The starting design is a 118-residue nanobody that sits against the β-strands and adjoining loops of ketohydroxyglutarate aldolase from Cryobacterium. All structures and outcomes here are computed predictions, untested by experiment.

Target sequence, possibly a single domain of the enzyme: MLNVSVVVDDGHADDLERVAERLRASGMAVDAVLGEVGIITGSVRPQDLAAVQEVEGVASVTADRTVRLEPPDSDIQ

Starting nanobody: QVQLQESGGGLVQPGGSLRLSCAASGSVSRILVMGWYRQVPGKERELVATIFNGGIKRFADSARGRFTISRGNAKNTVYLQMNNLKPEDTAVYYCWSLELGRRLRETWGQGTQVTVSS

Numbering runs sequentially along each chain and follows no antibody scheme. In CDR1, binder Arg30 forms a salt bridge with target Asp64 and a hydrogen bond to target Thr66, while binder Leu32 rests on target Ser5 and Thr62. In CDR2, binder Phe52 covers target Val7, Val37 and Ile39, and binder Arg58 engages target Val8 and Asp10. From CDR3, Trp96 meets target Val37, Leu100 lies against target Asn3, Val4, Ala63 and Asp64, and Leu104 meets target Thr41. Framework Leu47 touches target Glu36.

## Variant 1

V33D+L100Y+G101H is predicted to bind more weakly than the starting design. Originally, binder Val33 grazes target Ile39, Leu100 fits beside target Val4, and the Gly101 backbone hydrogen-bonds to target Asn3. The variant cannot be placed reliably. A carboxylate near a hydrophobic side chain may be costly, but any of the substitutions could be responsible.

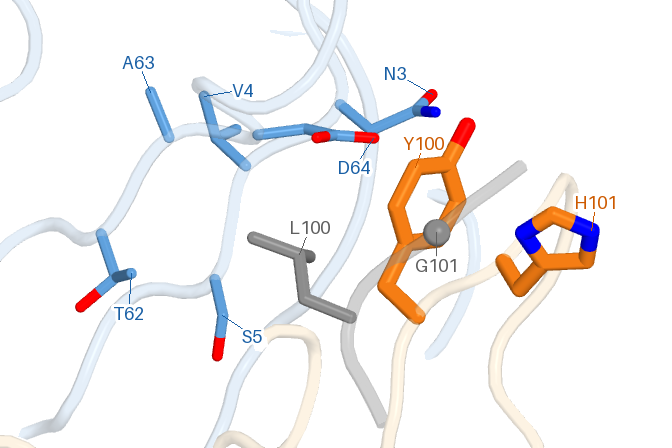
L100Y and G101H are laid onto the earlier pose near target Asn3, Val4 and Asp64, with old side chains gray, new ones orange and target residues blue. Here and below, any dashes link polar atoms that lie close in one sampled model; the discussion ignores those that don't recur across predictions.

## Variant 2

Predicted affinity is lower with F52R+L100M+R102Y, and no dependable pose emerges. The substitutions replace the binder's ring over target Val7, Val37 and Ile39, its leucine beside target Val4, and an arginine that brushes target Asn3. Putting charge on the hydrophobic patch is a plausible cause, though it is not isolated.

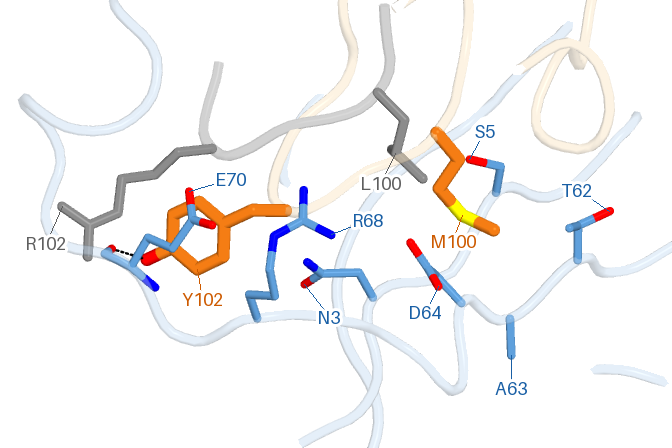
L100M and R102Y appear with target Asn3, Asp64, Arg68 and Glu70.

## Variant 3

W96I+R102K is predicted to diminish binding. Binder Trp96 originally leans on target Val37, whereas Arg102 hardly reaches target Asn3. Losing the broad indole seems a likelier cause than exchanging positive residues, but the variant's placement is too uncertain to tell.

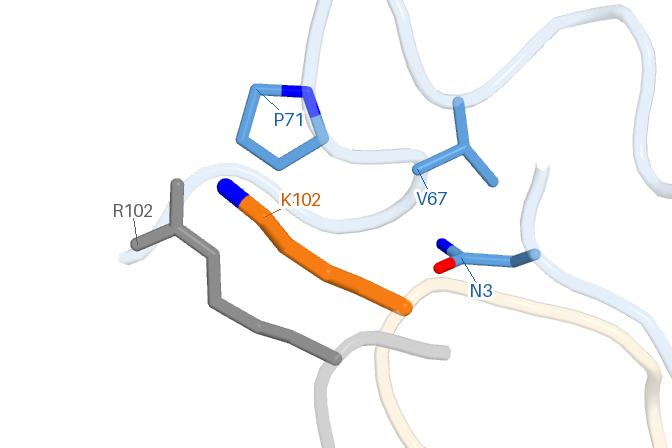
R102K is shown with target Asn3, Val67 and Pro71.

## Variant 4

With R58H, the nanobody is predicted to bind more weakly. Binder Arg58 donates a hydrogen bond to the target's Val8 backbone and pairs with its Asp10, and the variant has no reliable pose. Histidine, shorter and mostly neutral, probably cannot do both jobs.

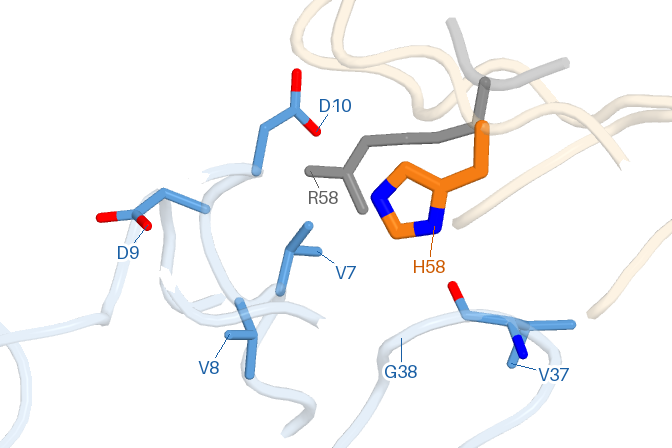
R58H is shown near target Val8, Asp9 and Asp10.

## Variant 5

V33E+N53Q has lower predicted affinity, and its position on the target is unresolved. Binder Asn53 has no lasting contact to lose, while Val33 borders target Ile39. An acid at position 33 is again suspect, although again it does not come alone.

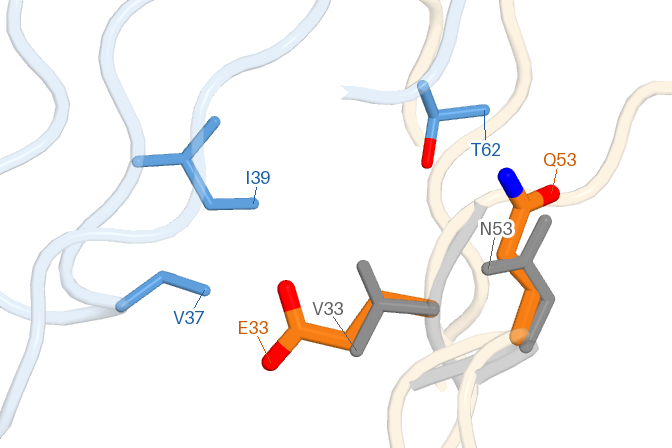
N53Q and V33E are overlaid on the earlier pose beside target Val37, Ile39 and Thr62.

## Variant 6

V33F is predicted to diminish binding. The light touch of binder Val33 on target Ile39 gives way to an uncertain pose, even though phenylalanine is hydrophobic. Together with the acidic variants, this suggests a site suited to a small, nonpolar side chain.

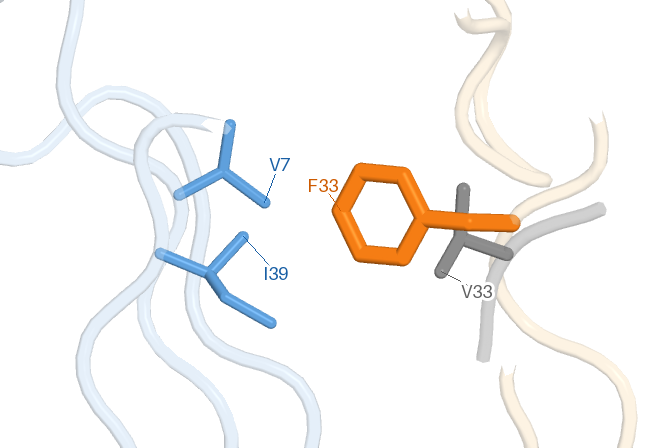
V33F appears beside target Val7 and Ile39.

## Variant 7

F52H+R58K+L100W leaves predicted affinity about the same and is not carried forward. Binder His52 keeps target Val7 and Ile39 but loses Val37, and binder Lys58 preserves the bonds to target Val8 and Asp10. Binder Trp100 extends to target Ser5 and Thr62 and hydrogen-bonds to target Asp64, while binder Leu32 leaves target Thr62. Gains and losses may cancel.

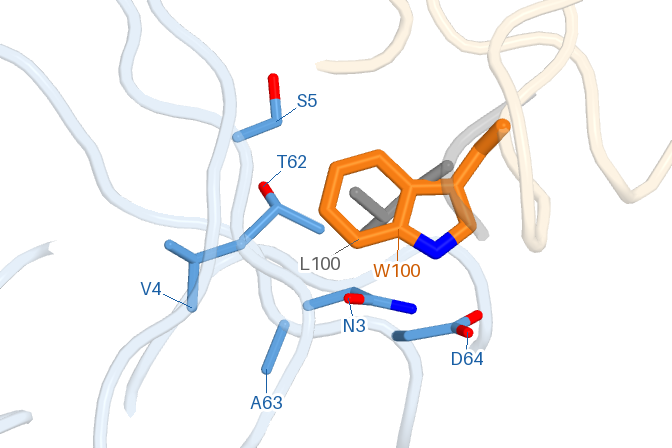
L100W is shown among target Asn3, Val4, Ser5, Thr62, Ala63 and Asp64.

## Variant 8

R30K is predicted to bind about as tightly as the starting design, which stays in place. Binder Lys30 retains the salt bridge to target Asp64 but gives up arginine's contacts with target Thr66. The charge pair therefore seems to matter more than that hydrogen bond.

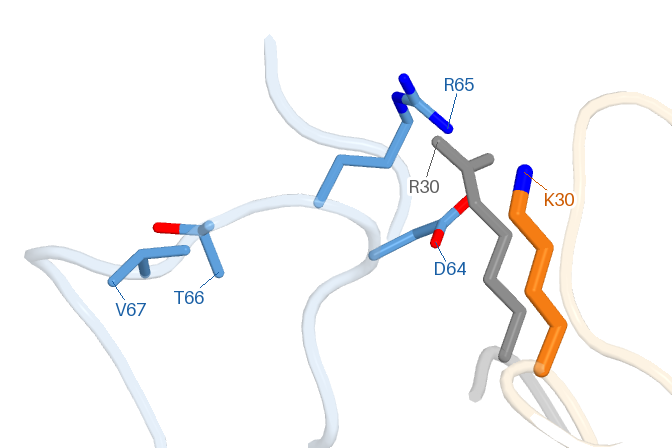
R30K appears with target Asp64, Arg65 and Thr66.

## Variant 9

For R58E, predicted affinity is lower, with no trustworthy placement. The glutamate side chain cannot donate arginine's hydrogen bond to the target's Val8 backbone, and it probably repels target Asp10. Like the histidine and lysine variants, this points to a need for a long, positive side chain.

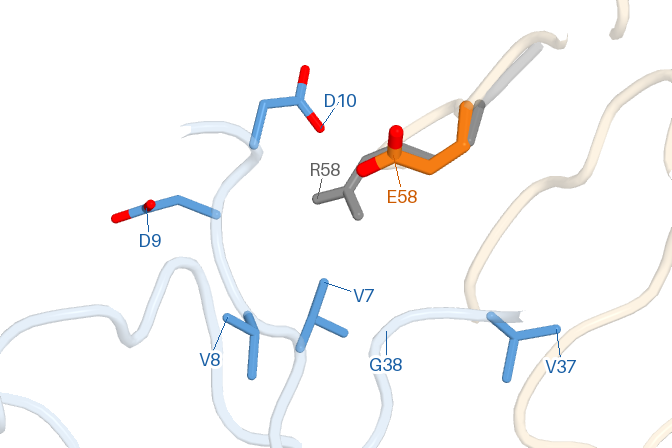
R58E is drawn near target Val8, Asp9 and Asp10.

## Variant 10

R58K+L100W+R105E is predicted to bind more tightly and becomes the best design so far. Binder Lys58 holds target Val8 and Asp10, and binder Trp100 covers target Asn3, Val4, Ser5 and Asp64. Binder position 105 has no steady contact before or after.

Elsewhere, framework Tyr37 now presses against target Glu36 and hydrogen-bonds to it, binder Ile56 meets target Ala59, and binder Gly101 loses its bond to target Asn3. The wider footprint may explain the gain, but no single substitution can be credited.

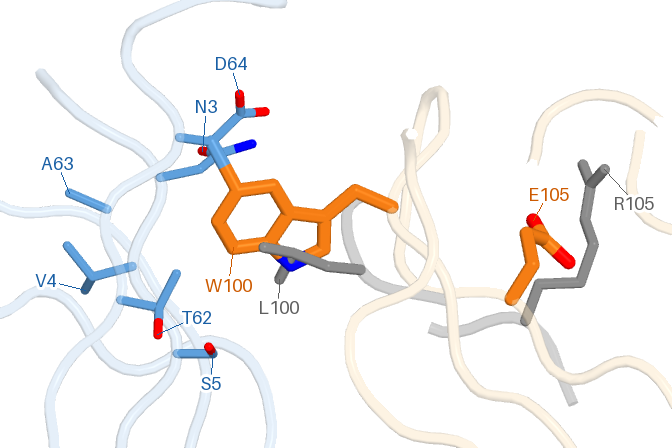
L100W and R105E are shown with target Asn3, Val4, Ser5 and Asp64.

## Variant 11

L32S is predicted to diminish binding relative to the best design so far. Binder Ser32 only skims target Ser5, where leucine sits firmly. Binder Trp100 loses target Asn3 and Val4, and binder Tyr37 loses its hydrogen bond to target Glu36, although binder Leu104 gains target Leu34. Serine may be too small to support the surrounding packing.

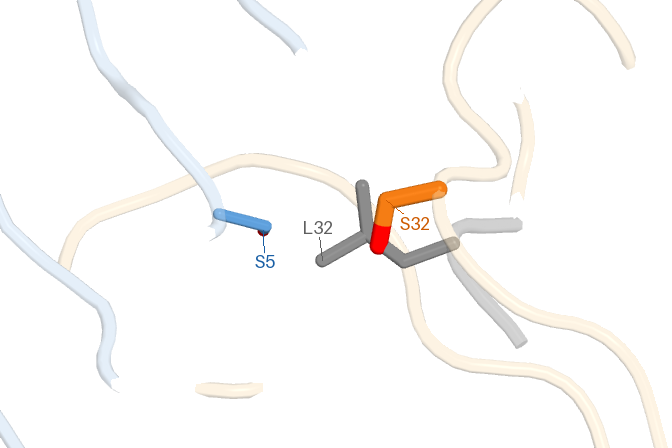
L32S appears beside target Ser5.

## Variant 12

L32I is predicted to bind much more tightly and is carried forward. Binder Ile32 still rests on target Ser5, but the pose shifts. Binder Trp100 trades target Ser5 for Thr41, and binder Arg30 picks up the salt bridge to target Asp64 that it also makes in the starting design. Isoleucine is the same size as leucine, so its branching near the backbone may be what seats the nanobody better.

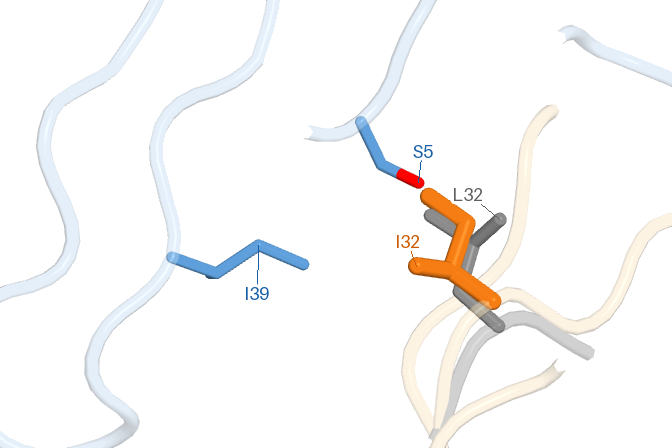
L32I is shown with target Ser5 and Ile39.

## Variant 13

Predicted affinity is far lower with L98A+L104F, which yields no convincing pose. Beforehand, binder Leu98 lightly touches target Leu34 and Ile39, and binder Leu104 lies against target Thr41. Alanine may leave a cavity and phenylalanine may crowd its site, but the effects cannot be separated.

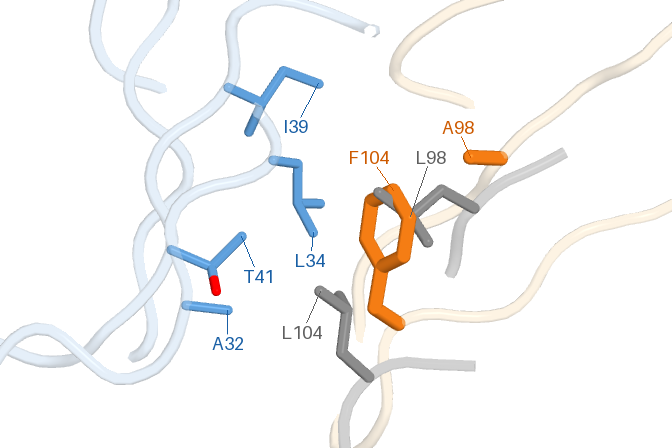
L104F and L98A appear with target Ala32, Leu34, Ile39 and Thr41.

## Variant 14

I32M+G54S+L98I is predicted to bind more weakly. Binder Met32 contacts target Thr41 instead of Ser5, and as the pose shifts, binder Trp100 makes the opposite exchange. Binder Ser54 adds a hydrogen bond to target Ser60, while binder Ile98 only brushes target Leu34, Val37 and Ile39. Flexible methionine may undo the seating that isoleucine provides, though the other substitutions could contribute.

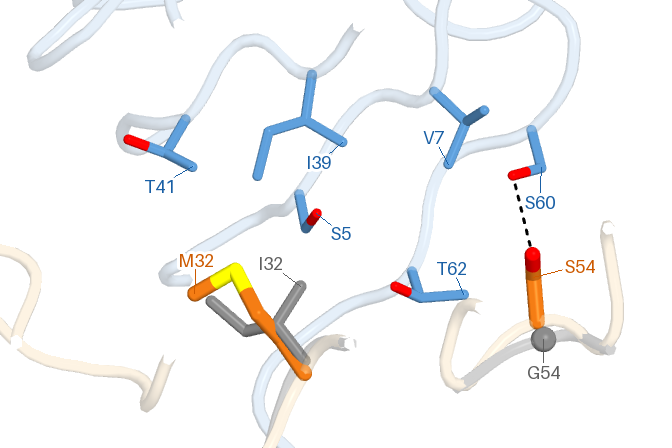
I32M and G54S are shown with target Ser5, Thr41, Ser60 and Thr62.

## Variant 15

M34I+R103G is predicted to boost binding and becomes the best design so far. Neither binder position steadily touches the target, before or after, and the only new contact is binder Arg30 against target Thr66. The contacts do little to explain the gain, which may come from changes in the nanobody's core or loop shape.

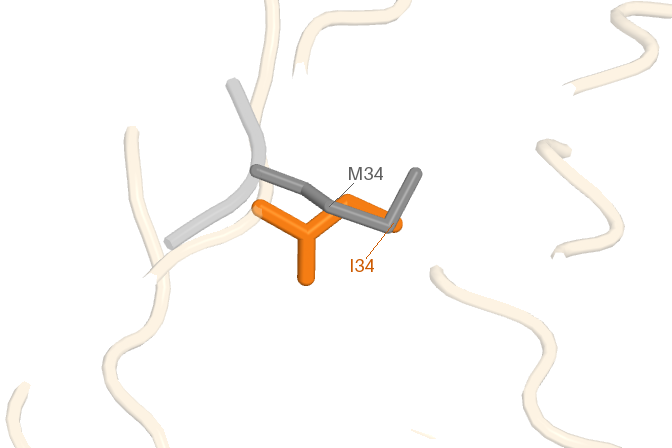
M34I is shown with no target residue close enough to draw.

## Variant 16

G54D+R102D makes little difference to predicted affinity and is not kept. Where binder Gly54 grazes target Thr62, Asp54 rests against it and hydrogen-bonds to target Ser60. Binder Asn53 also bonds to target Thr62, while binder position 102 has no steady contact. The cost of stripping water from these polar groups may offset the new bonds.

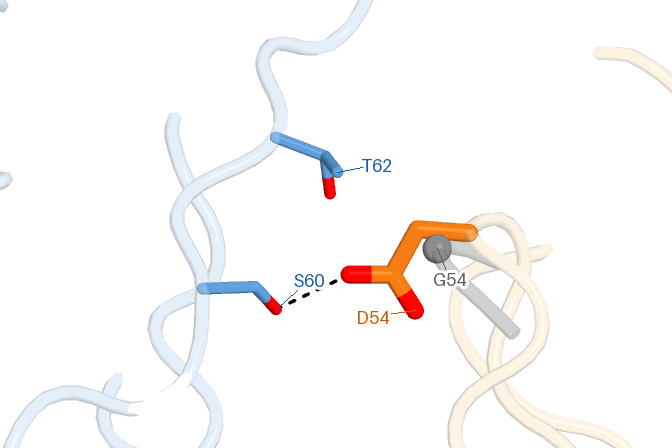
G54D appears beside target Ser60 and Thr62.

## Variant 17

R102D alone leaves predicted binding essentially unchanged, so the binder keeps Arg102. Neither side chain makes a lasting target contact, which probably explains why reversing the charge is tolerated.

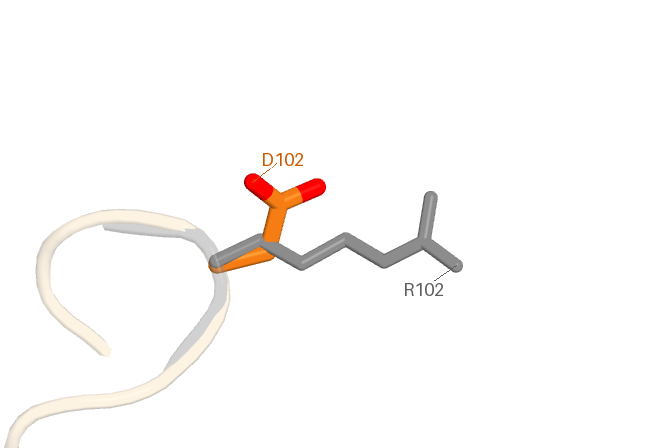
R102D is shown without any target residue in drawing range.

## Variant 18

R30G+G54D is predicted to bind more weakly. Binder Gly30 loses the salt bridge to target Asp64 and the contact with target Thr66, while binder Asp54 bonds to target Ser60. Since G54D appears neutral alongside R102D, removing the arginine is the likelier cause.

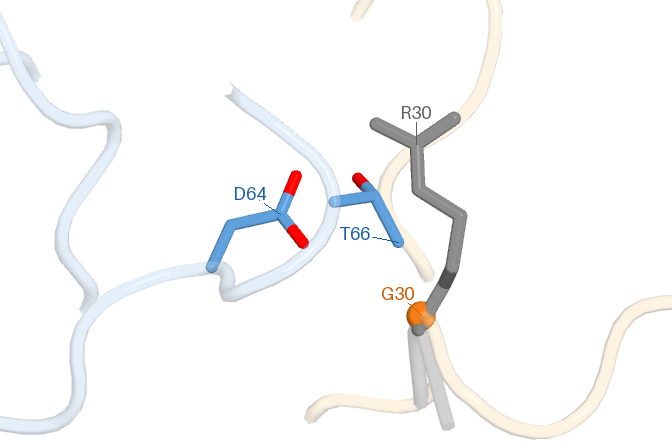
R30G is drawn with target Asp64 and Thr66.

## Variant 19

With R30G+K57T, predicted affinity is lower. Binder position 30 again loses target Asp64 and Thr66, whereas binder position 57 has no steady contact with either side chain. This supports a role for the salt bridge, although R30G is never tested alone.

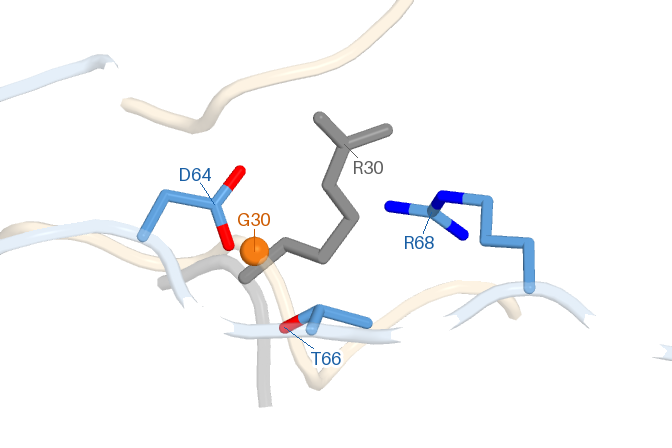
R30G appears near target Asp64, Thr66 and Arg68.

## The resulting design

The best design overall is variant 15, which carries L32I+M34I+R58K+L100W+R103G+R105E. It is predicted to bind much more tightly than the starting design, and its interface is modelled with confidence.

Final sequence: QVQLQESGGGLVQPGGSLRLSCAASGSVSRIIVIGWYRQVPGKERELVATIFNGGIKKFADSARGRFTISRGNAKNTVYLQMNNLKPEDTAVYYCWSLEWGRGLEETWGQGTQVTVSS

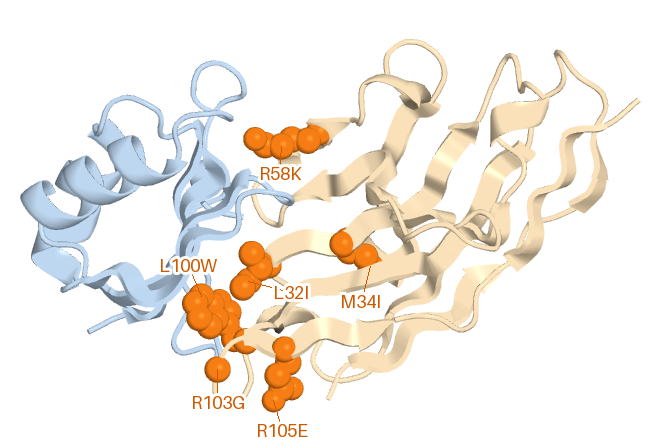
The whole final complex shows the target in pale blue and the binder in pale orange, with side chains that differ from the start as orange spheres.

## What this target wants

The predictions favor a hydrophobic center flanked by positive charges. Binder Phe52, Ile56 and Trp96 together cover target Val7, Val37, Ile39 and Ala59. Arginine or lysine at binder position 30 pairs with target Asp64, and either one at position 58 reaches target Asp10 and the Val8 backbone.

Isoleucine at binder position 32, over target Ser5, gives the clearest predicted gain from a single substitution. The favored pose also places binder Trp100 across target Asn3, Val4, Thr41 and Asp64, binder Leu104 on target Thr41, and framework Tyr37 and Leu47 on target Glu36.

On the binder, the predictions argue against serine at 32, phenylalanine at 33, and histidine or glutamate at 58. With less certainty, because the substitutions come in combinations, they disfavor glycine at 30, methionine at 32, acids at 33, arginine at 52, isoleucine at 96, and L98A+L104F. Extra hydrogen bonds to target Ser60 and Thr62 bring no predicted benefit in these variants, so the predictions favor preserving the fit and the salt bridges over adding polar contacts there.